Researcher: The target is a cupin type-1 domain-containing protein from leotiomyceta, with this sequence: MASTEMTTIAPPEQYVLPATKYCPNSEMPVLIYRNVLPHPRSEKTVQEWIEKNGWFRAGIVWPAVYRRHFHPNVHECYAVLSGSSEVLMGVGKLDDAATPNSKASSQLGLLLTLREGDVIIHPAGTGHSNISDEGRYRYLSFFPEGSPKWISENGDKPLEDYGEMWEQIKNVPMPQDPVTGGKGHLTRAWKGGSGDD

The starting nanobody, numbered sequentially along its chain, is: QVQLVESGGGLVQAGGSLRLSCAASGRPSKMLDTGWFRQAPGKERDIVAAIIIAIPDLYYADSVKGRFTISRDNAKNTVYLQMNSLKPEDTAVYYCNAFFRDILTIRFFFSWGQGTQVTVSS

In silico complex, binder last:
Amino acid sequence: MASTEMTTIAPPEQYVLPATKYCPNSEMPVLIYRNVLPHPRSEKTVQEWIEKNGWFRAGIVWPAVYRRHFHPNVHECYAVLSGSSEVLMGVGKLDDAATPNSKASSQLGLLLTLREGDVIIHPAGTGHSNISDEGRYRYLSFFPEGSPKWISENGDKPLEDYGEMWEQIKNVPMPQDPVTGGKGHLTRAWKGGSGDD
Amino acid sequence: QVQLVESGGGLVQAGGSLRLSCAASGRPSKMLDTGWFRQAPGKERDIVAAIIIAIPDLYYADSVKGRFTISRDNAKNTVYLQMNSLKPEDTAVYYCNAFFRDILTIRFFFSWGQGTQVTVSS
């Protein structure tokens, strides 16, 4: 294990999200690097910093996006340029309606806060959406170089209606780590933790 | 290369209206996510309105909700911004930004327009 490299860059937070009735999620964890982006945190600087690591920018500079969605065929990375947002991970559009009385405390998914300077990586199949915008939340999104045209789902039909979604998610290629480049913390986390860590 | 050209800016009195257009030209490309951004003097460029294809959804900044409408004509590869009830604080250079898929190579890219000035006088 290359422990020296790991100790000079704080490891990312990791969150494994179980599948719901309407959102597949992944066995690979969502990863969050806190406050790692270089200054200035402009569109150009941040785009160049992530793209050197085998990812390409997709889309415009995004504000908070409140509709729940997931991509079963690509991994995705966000880099936060400004502001902060509470994000809801791991649930689809119909999950609230599907469990209105099932343990009112059974909050499906995971509520996280993203702030300027953070980088989040969510594996293929991971549900995500914003639920707040503080201080003008803005971010860039990236897909791994070579990714196909992404499929976008909102979680509006049961998972069994999607055919072989699990195999699609499982077969999405391993990307480089967008923060460290190469085989970084991402690779260890997504291989089930470099052996029995 | 794909070029984005904005038009329709100008000087208008408060309460007036303008319609901005952003036309894509050049190599054959499919326009995907699109947005209008603006930059007032001394401020950073910021999003005003967008069409988000993946979800799909429309976005409007709080300061323009109910007054501005974004729309797109896919056949003409053109995005519009209808701006009504204009206020002096809407004064800015307005930029079009769009994400594309090149029809021939299937690769993705984005492009910015050069901007068009909107000035709202009181």

Modeller: All structures and outcomes here are computed predictions, and real binding may differ.

Researcher: The first design has two substitutions in the binder's CDR2, isoleucine 55 to tryptophan and aspartate 57 to glutamine. How does it compare with the start?

Modeller: The calculation disfavors it. The pair adds a bulky ring and removes a negative charge, but neither version settles reliably on the target, so there are no contacts to explain the result. The starting sequence remains the best design so far.

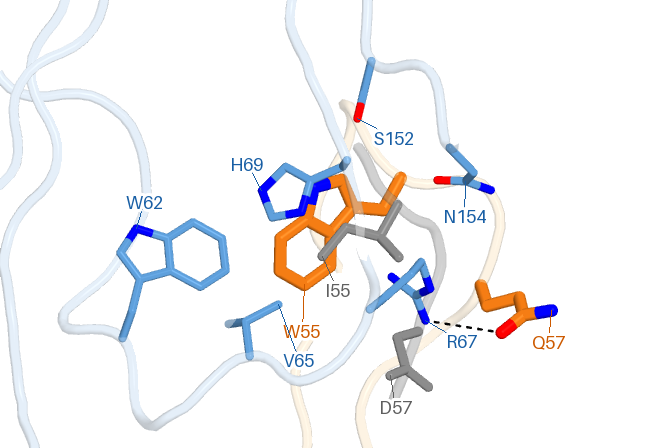
Isoleucine 55 to tryptophan and aspartate 57 to glutamine near target Trp62, Arg67 and His69, with old side chains gray, new ones orange and target residues blue. Only one of the repeated predictions is pictured each time, with dashes for its possible hydrogen bonds; the description keeps to bonds found in a majority of the models.

Researcher: What about tyrosine 59 to leucine, also in CDR2?

Modeller: That is disfavored too. Leucine gives up the aromatic ring and its hydroxyl, but the binder's placement is still too uncertain to say what either touches. Tyr59 stays.

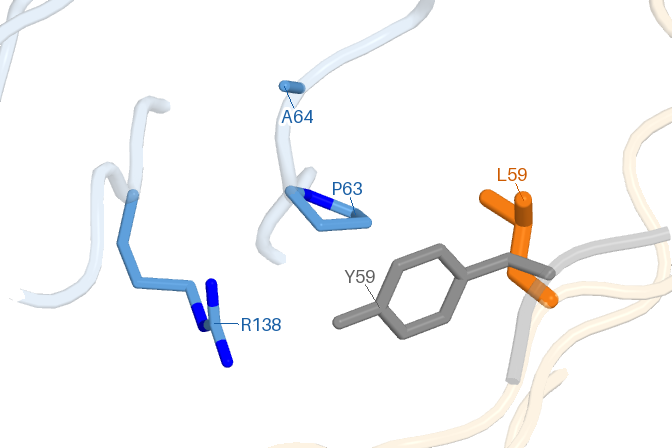
Tyrosine 59 to leucine, with target Pro63, Ala64 and Arg138.

Researcher: And aspartate 33 to asparagine, in CDR1?

Modeller: The calculation favors the original aspartate. Asparagine has nearly the same shape without the charge, but with no dependable binding position for either version, the reason is unclear.

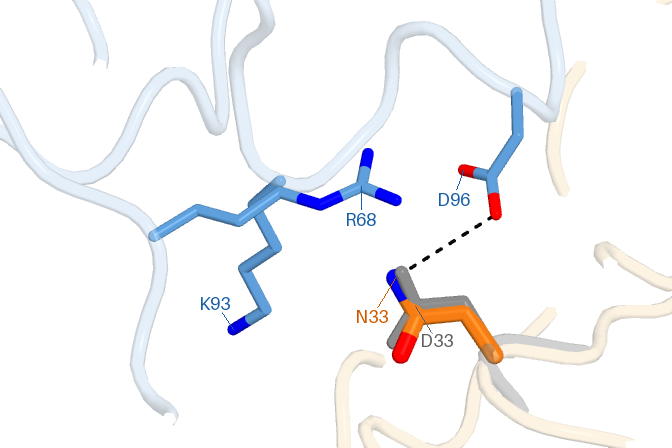
Aspartate 33 to asparagine, with the old binder laid onto the new pose beside target Arg68, Lys93 and Asp96.

Researcher: In CDR3, what does arginine 101 to tryptophan do?

Modeller: It is strongly favored and becomes the best design so far. The binder now has a credible position on the target, with Trp101 grazing target Lys149. An arginine there would put two positive charges together, whereas an indole ring can lie against a lysine side chain. That may contribute, though so light a contact hardly explains so large a gain.

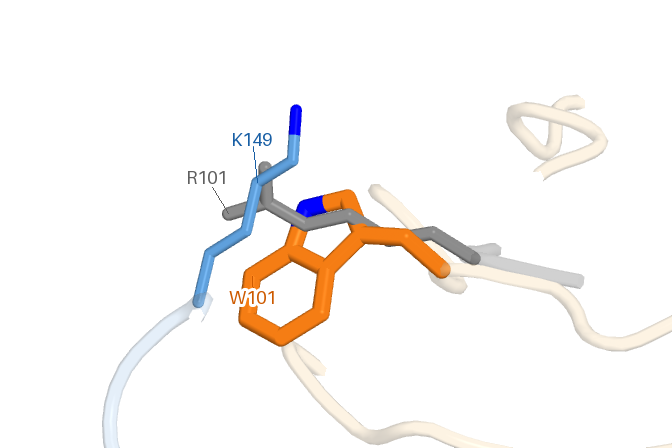
Arginine 101 to tryptophan, with target Lys149.

Researcher: With Trp101 in place, how does aspartate 33 to serine fare?

Modeller: It is disfavored by the calculation. Binder Asp33 rests against target Trp62, and the smaller serine does too. The backbone of binder Pro56 even gains a hydrogen bond to target Arg67, so the contacts do not account for the decline. Asp33 is kept.

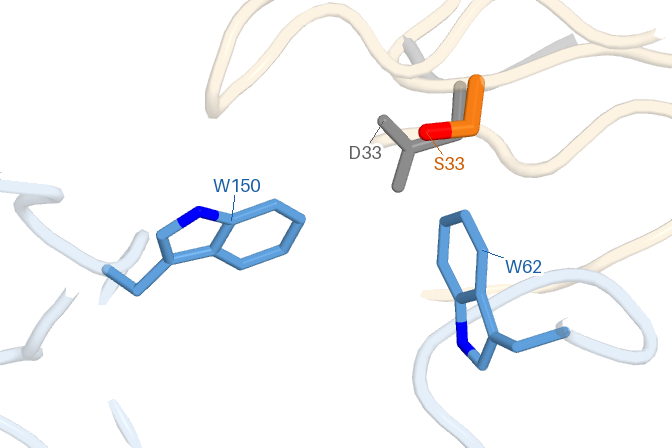
Aspartate 33 to serine, with target Trp62 and Trp150.

Researcher: What happens with tyrosine 59 to aspartate?

Modeller: The calculation strongly disfavors it. In the best design so far, Tyr59 lies against target Pro63, and with aspartate the binder no longer has a reliable placement. Aromatic rings stack well on proline, and a short, charged side chain offers no such face. Leucine also fared worse here, which suggests that the ring matters.

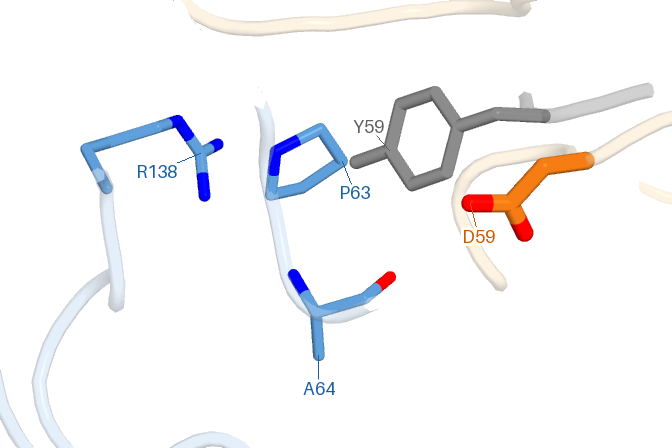
Tyrosine 59 to aspartate, with target Pro63, Ala64 and Arg138.

Researcher: How about leucine 32 to isoleucine, in CDR1?

Modeller: Leucine is favored, so it stays. Both side chains press against target Trp150. Isoleucine branches closer to the backbone and may fit the loop less comfortably, but the contacts themselves do not distinguish the two.

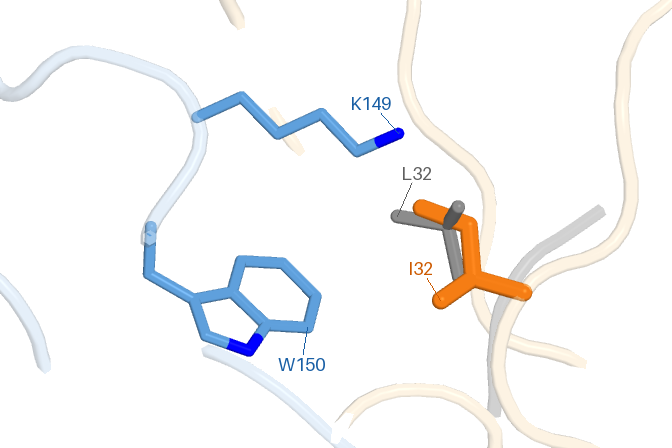
Leucine 32 to isoleucine, with target Lys149 and Trp150.

Researcher: Next is aspartate 57 to glutamate.

Modeller: This one is disfavored. Binder Asp57 sits against target Arg67 and forms a salt bridge with it. Glutamate carries the same charge, yet it loses the bridge and only brushes the arginine. Its extra methylene probably puts the carboxylate in the wrong place, so length seems to count as well as charge.

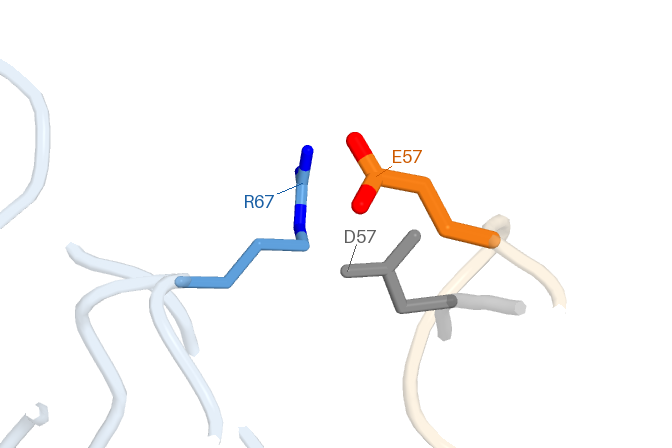
Aspartate 57 to glutamate, with target Arg67.

Researcher: And its neighbor, proline 56 to aspartate?

Modeller: The calculation favors it, making this the best design so far. Pro56 has only a glancing contact with target Arg67, and Asp56 has no consistent target contact at all. Elsewhere, binder Trp112 gains a hydrogen bond to target Glu43. Removing proline may let CDR2 relax, or an acid may suit the positive surroundings of Arg67, but no direct interaction explains the gain.

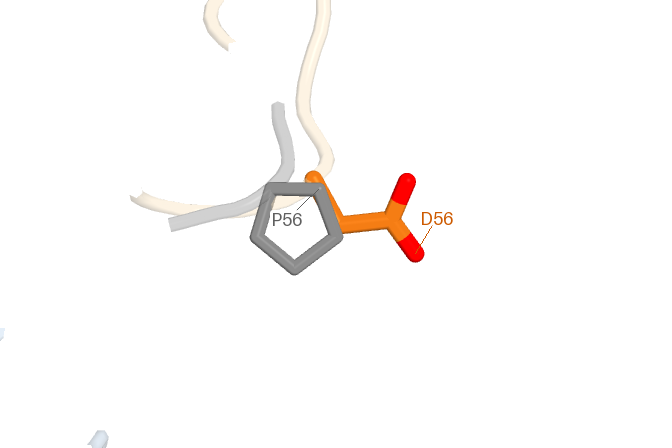
Proline 56 to aspartate, with no target residue close enough to be drawn.

Researcher: Building on Trp101 and Asp56, what comes of phenylalanine 99 to alanine in CDR3?

Modeller: It is favored and carried forward. Phe99 lies against target Ala58, Gly59 and Trp150, and alanine gives up those contacts. Other binder residues move in: Phe108 meets Ala58, Ile53 meets Trp150, and the Asp56 backbone hydrogen-bonds to target Arg67. Binder Lys30 also stops sitting near the like charge of target Lys149, although binder Leu32 and Phe37 lose their contacts with target Trp150 and Val61. My inference is that the large ring obstructs a better overall fit.

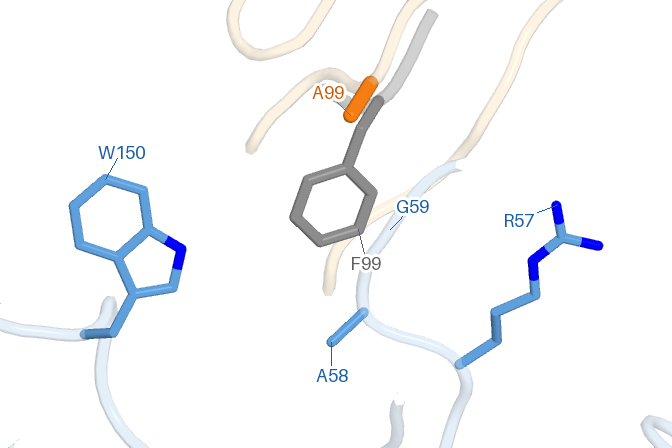
Phenylalanine 99 to alanine, with target Arg57, Ala58, Gly59 and Trp150.

Researcher: Further along CDR3, what about phenylalanine 110 to tyrosine?

Modeller: The calculation is essentially indifferent, and Phe110 stays. Phenylalanine covers target Arg57, Ala58 and Gly59. Tyrosine instead lies against target Gln47 and Arg57 and hydrogen-bonds to both. Binder Phe37, Asn97 and Phe108 also pick up contacts, with target Val61, Ile60 and Lys149 respectively. The new interactions may simply offset the lost packing, since polar groups must give up water to bond with each other.

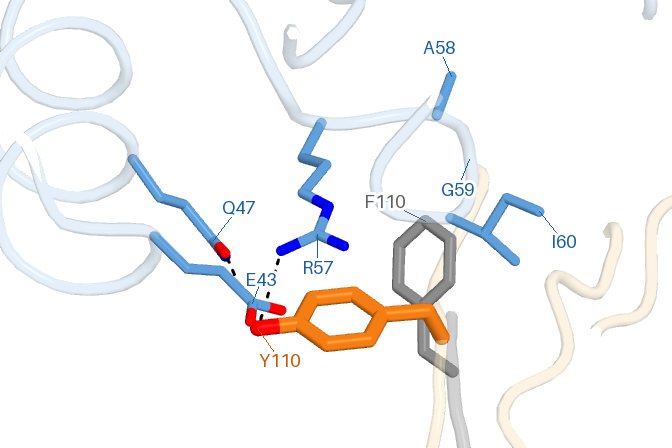
Phenylalanine 110 to tyrosine, with target Gln47, Arg57, Ala58 and Gly59.

Researcher: Back in CDR1, how does leucine 32 to asparagine do?

Modeller: It is disfavored by the calculation. Leu32 now only skims target Lys149, while asparagine skims both Lys149 and Trp150. An extra faint contact evidently brings no advantage. With isoleucine also falling short, this position may suit leucine's particular shape as well as its nonpolar character.

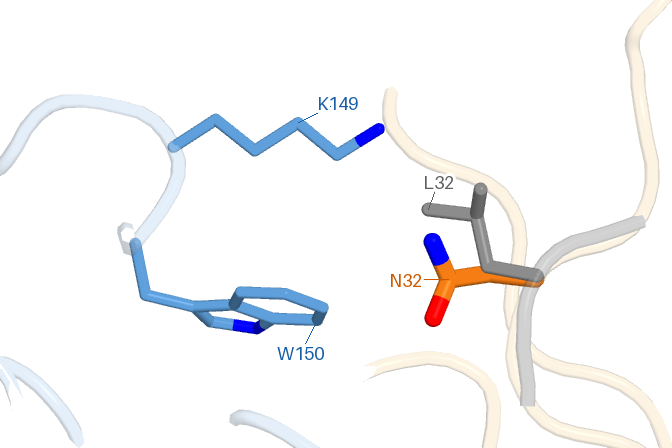
Leucine 32 to asparagine, with target Lys149 and Trp150.

Researcher: And aspartate 33 to glutamate?

Modeller: The calculation disfavors it. Glutamate keeps the contact with target Trp62, and binder Arg107 gains a salt bridge to target Glu145, so the contacts offer no reason. Asparagine, serine and glutamate all fare worse than Asp33, which hints that its charge and short reach matter together.

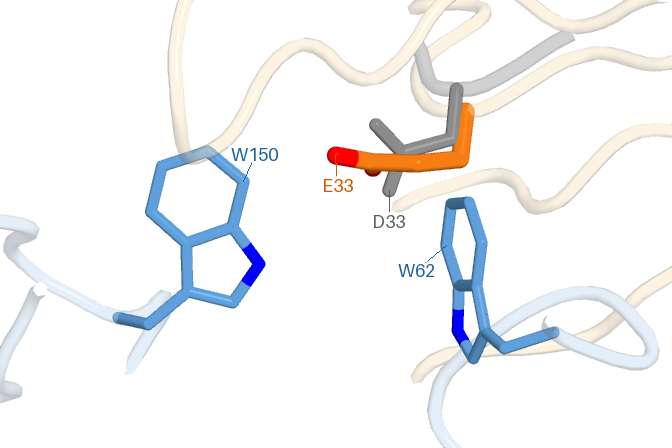
Aspartate 33 to glutamate, with target Trp62 and Trp150.

Researcher: What is the effect of arginine 107 to isoleucine, in CDR3?

Modeller: It is disfavored by a wide margin. Arg107 lies against target Phe56, while isoleucine finds no lasting partner. Binder Lys30 also returns to the vicinity of target Lys149, and regained contacts from binder Phe37 to target Val61 and binder Trp112 to target Glu43 do not compensate. Arginine's long chain and flat, charged tip suit an aromatic neighbor, and isoleucine probably cannot reach it.

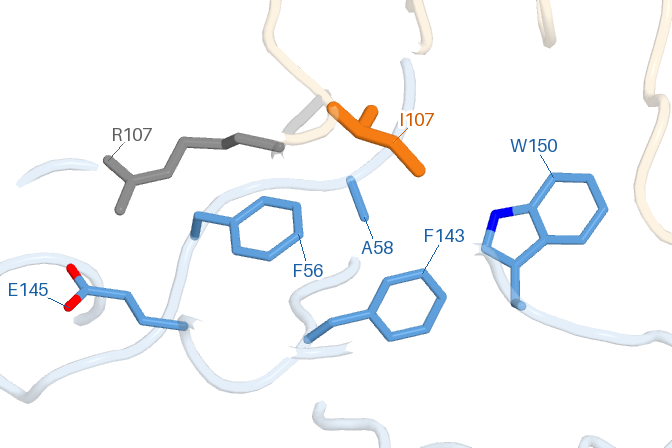
Arginine 107 to isoleucine, with target Phe56, Phe143 and Glu145.

Researcher: The next design pairs threonine 34 to valine in CDR1 with isoleucine 52 to asparagine in CDR2.

Modeller: The pair is favored and joins Trp101, Asp56 and Ala99 in the best design so far. Thr34 has no regular target contact, whereas Val34, with a methyl in place of the hydroxyl, just reaches target Ile60. Asn52 rests on target Trp62 as Ile52 does. Binder Ala50 now meets Trp62 too, and binder Phe110 extends to Ile60. This suggests closer seating on that target loop, though neither substitution can be credited alone.

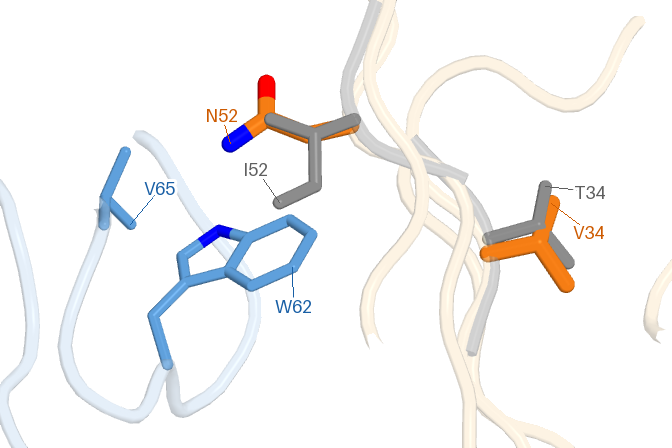
Isoleucine 52 to asparagine and threonine 34 to valine, with target Trp62 and Val65.

Researcher: What about tryptophan 101 to glutamine together with isoleucine 106 to leucine, both in CDR3?

Modeller: The calculation heavily disfavors them. Trp101 by now lies against target Pro148 and Lys149, and Ile106 brushes target Ser147. Neither replacement keeps a stable contact. Binder Ile53 also leaves target Trp150, and binder Phe110 leaves target Ile60. Losing the indole is the likelier cause, given its large benefit over arginine, but this design cannot separate the two substitutions.

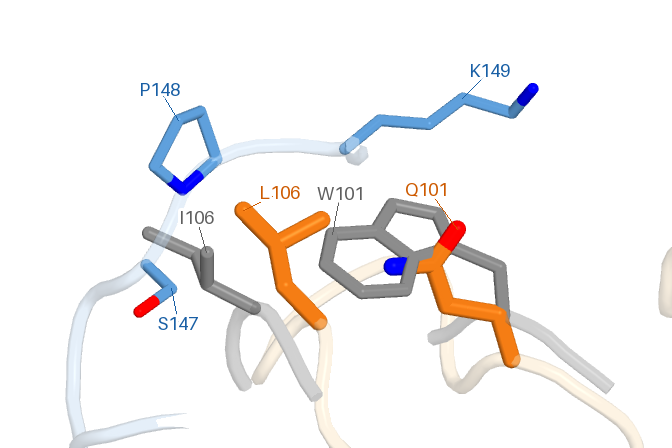
Tryptophan 101 to glutamine and isoleucine 106 to leucine, with target Ser147, Pro148 and Lys149.

Researcher: In the same loop, how do alanine 99 to threonine and phenylalanine 108 to arginine fare?

Modeller: They are strongly disfavored. Ala99 just touches target Ile60, while threonine also grazes target Ala58 and Gly59. Phe108 nestles among target Ala58, Phe143 and Trp150, and arginine keeps the two aromatic partners but loses Ala58. Binder Trp101, Arg107 and Phe110 also lose target Pro148, Phe56 and Ile60 respectively. A charge in this nonpolar patch, renewed crowding at binder position 99, or both could be displacing CDR3.

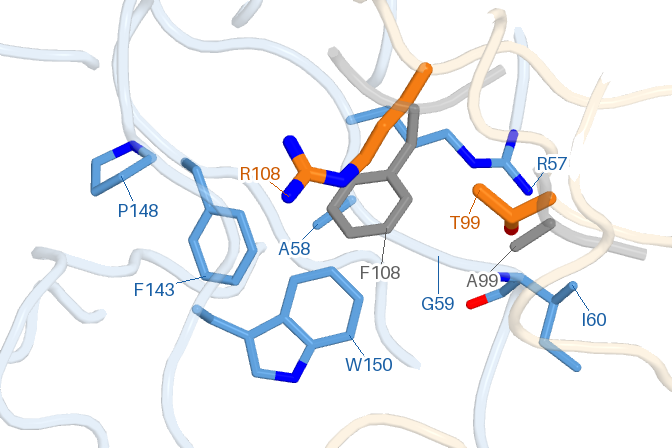
Phenylalanine 108 to arginine and alanine 99 to threonine, with target Ala58, Ile60, Phe143 and Trp150.

Researcher: And phenylalanine 100 to tyrosine, also in CDR3?

Modeller: The calculation favors keeping phenylalanine. Neither residue holds a contact with the target, yet the interface shifts. Binder Leu32 gains target Trp150, and binder Asp33 gains target Ile60 and a hydrogen bond to target Trp62. Meanwhile binder Ile53 loses Trp150, and binder Phe110 loses target Ala58 and Ile60. The hydroxyl may act indirectly, by changing how the binder's loops sit together.

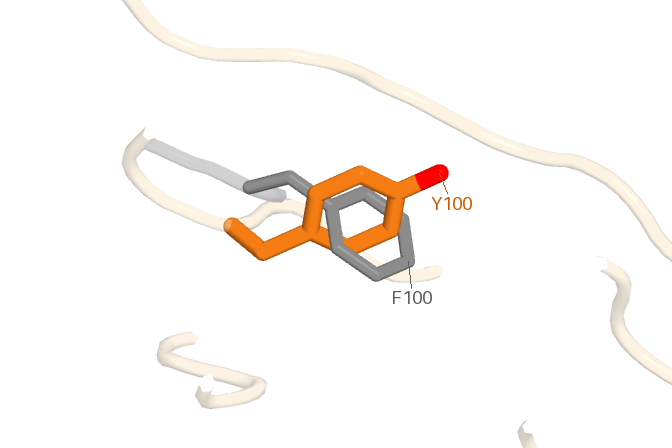
Phenylalanine 100 to tyrosine, with no target residue close enough to be drawn.

Researcher: Which design is best overall?

Modeller: The one carrying Val34, Asn52, Asp56, Ala99 and Trp101. It is strongly favored over the start and has a confidently predicted interface. Its sequence is: QVQLVESGGGLVQAGGSLRLSCAASGRPSKMLDVGWFRQAPGKERDIVAAINIAIDDLYYADSVKGRFTISRDNAKNTVYLQMNSLKPEDTAVYYCNAAFWDILTIRFFFSWGQGTQVTVSS

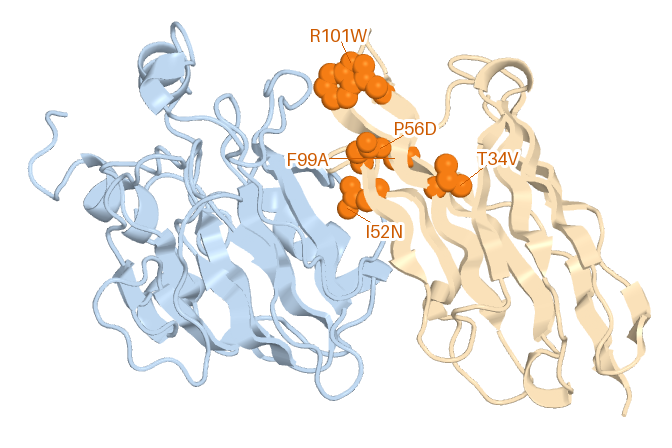
The final complex, with the target pale blue, the binder pale orange and side chains that differ from the start as orange spheres.

Researcher: What does this target want from a binder?

Modeller: The predictions favor aromatic side chains in CDR3. Binder Trp101 lies on target Pro148 and Lys149, Phe108 sits among target Ala58, Phe143 and Trp150, and Phe110 covers target Arg57 through Ile60, with tyrosine an equal alternative there. Binder Arg107 reaches target Phe56, and a small residue at binder position 99 appears to leave room for this arrangement.

In CDR2, they favor a ring at position 59 against target Pro63 and a short acid at 57 for the salt bridge to target Arg67, which also bonds to the backbone of binder Ile55 and Asp56. Binder Ile53 and Ala54 meet target Trp150, with the Ala54 backbone bonding to target Ser152. Binder Asp33, Ala50 and Asn52 gather at target Trp62, and binder Leu32 rests on target Lys149. The framework contributes untested contacts: Phe37 with target Ile60, Ile47 with target Pro63, and Asp46 in salt bridges with target Arg136 and Arg138.

The predictions argue against removing the rings at binder positions 59 and 101, replacing Arg107 with isoleucine, restoring bulk at 99 and, more tentatively, placing positive charge near target Lys149 or at binder position 108. Even conservative substitutions are disfavored at binder Leu32, Asp33, Asp57 and Phe100, so similar chemistry alone does not preserve the modelled fit.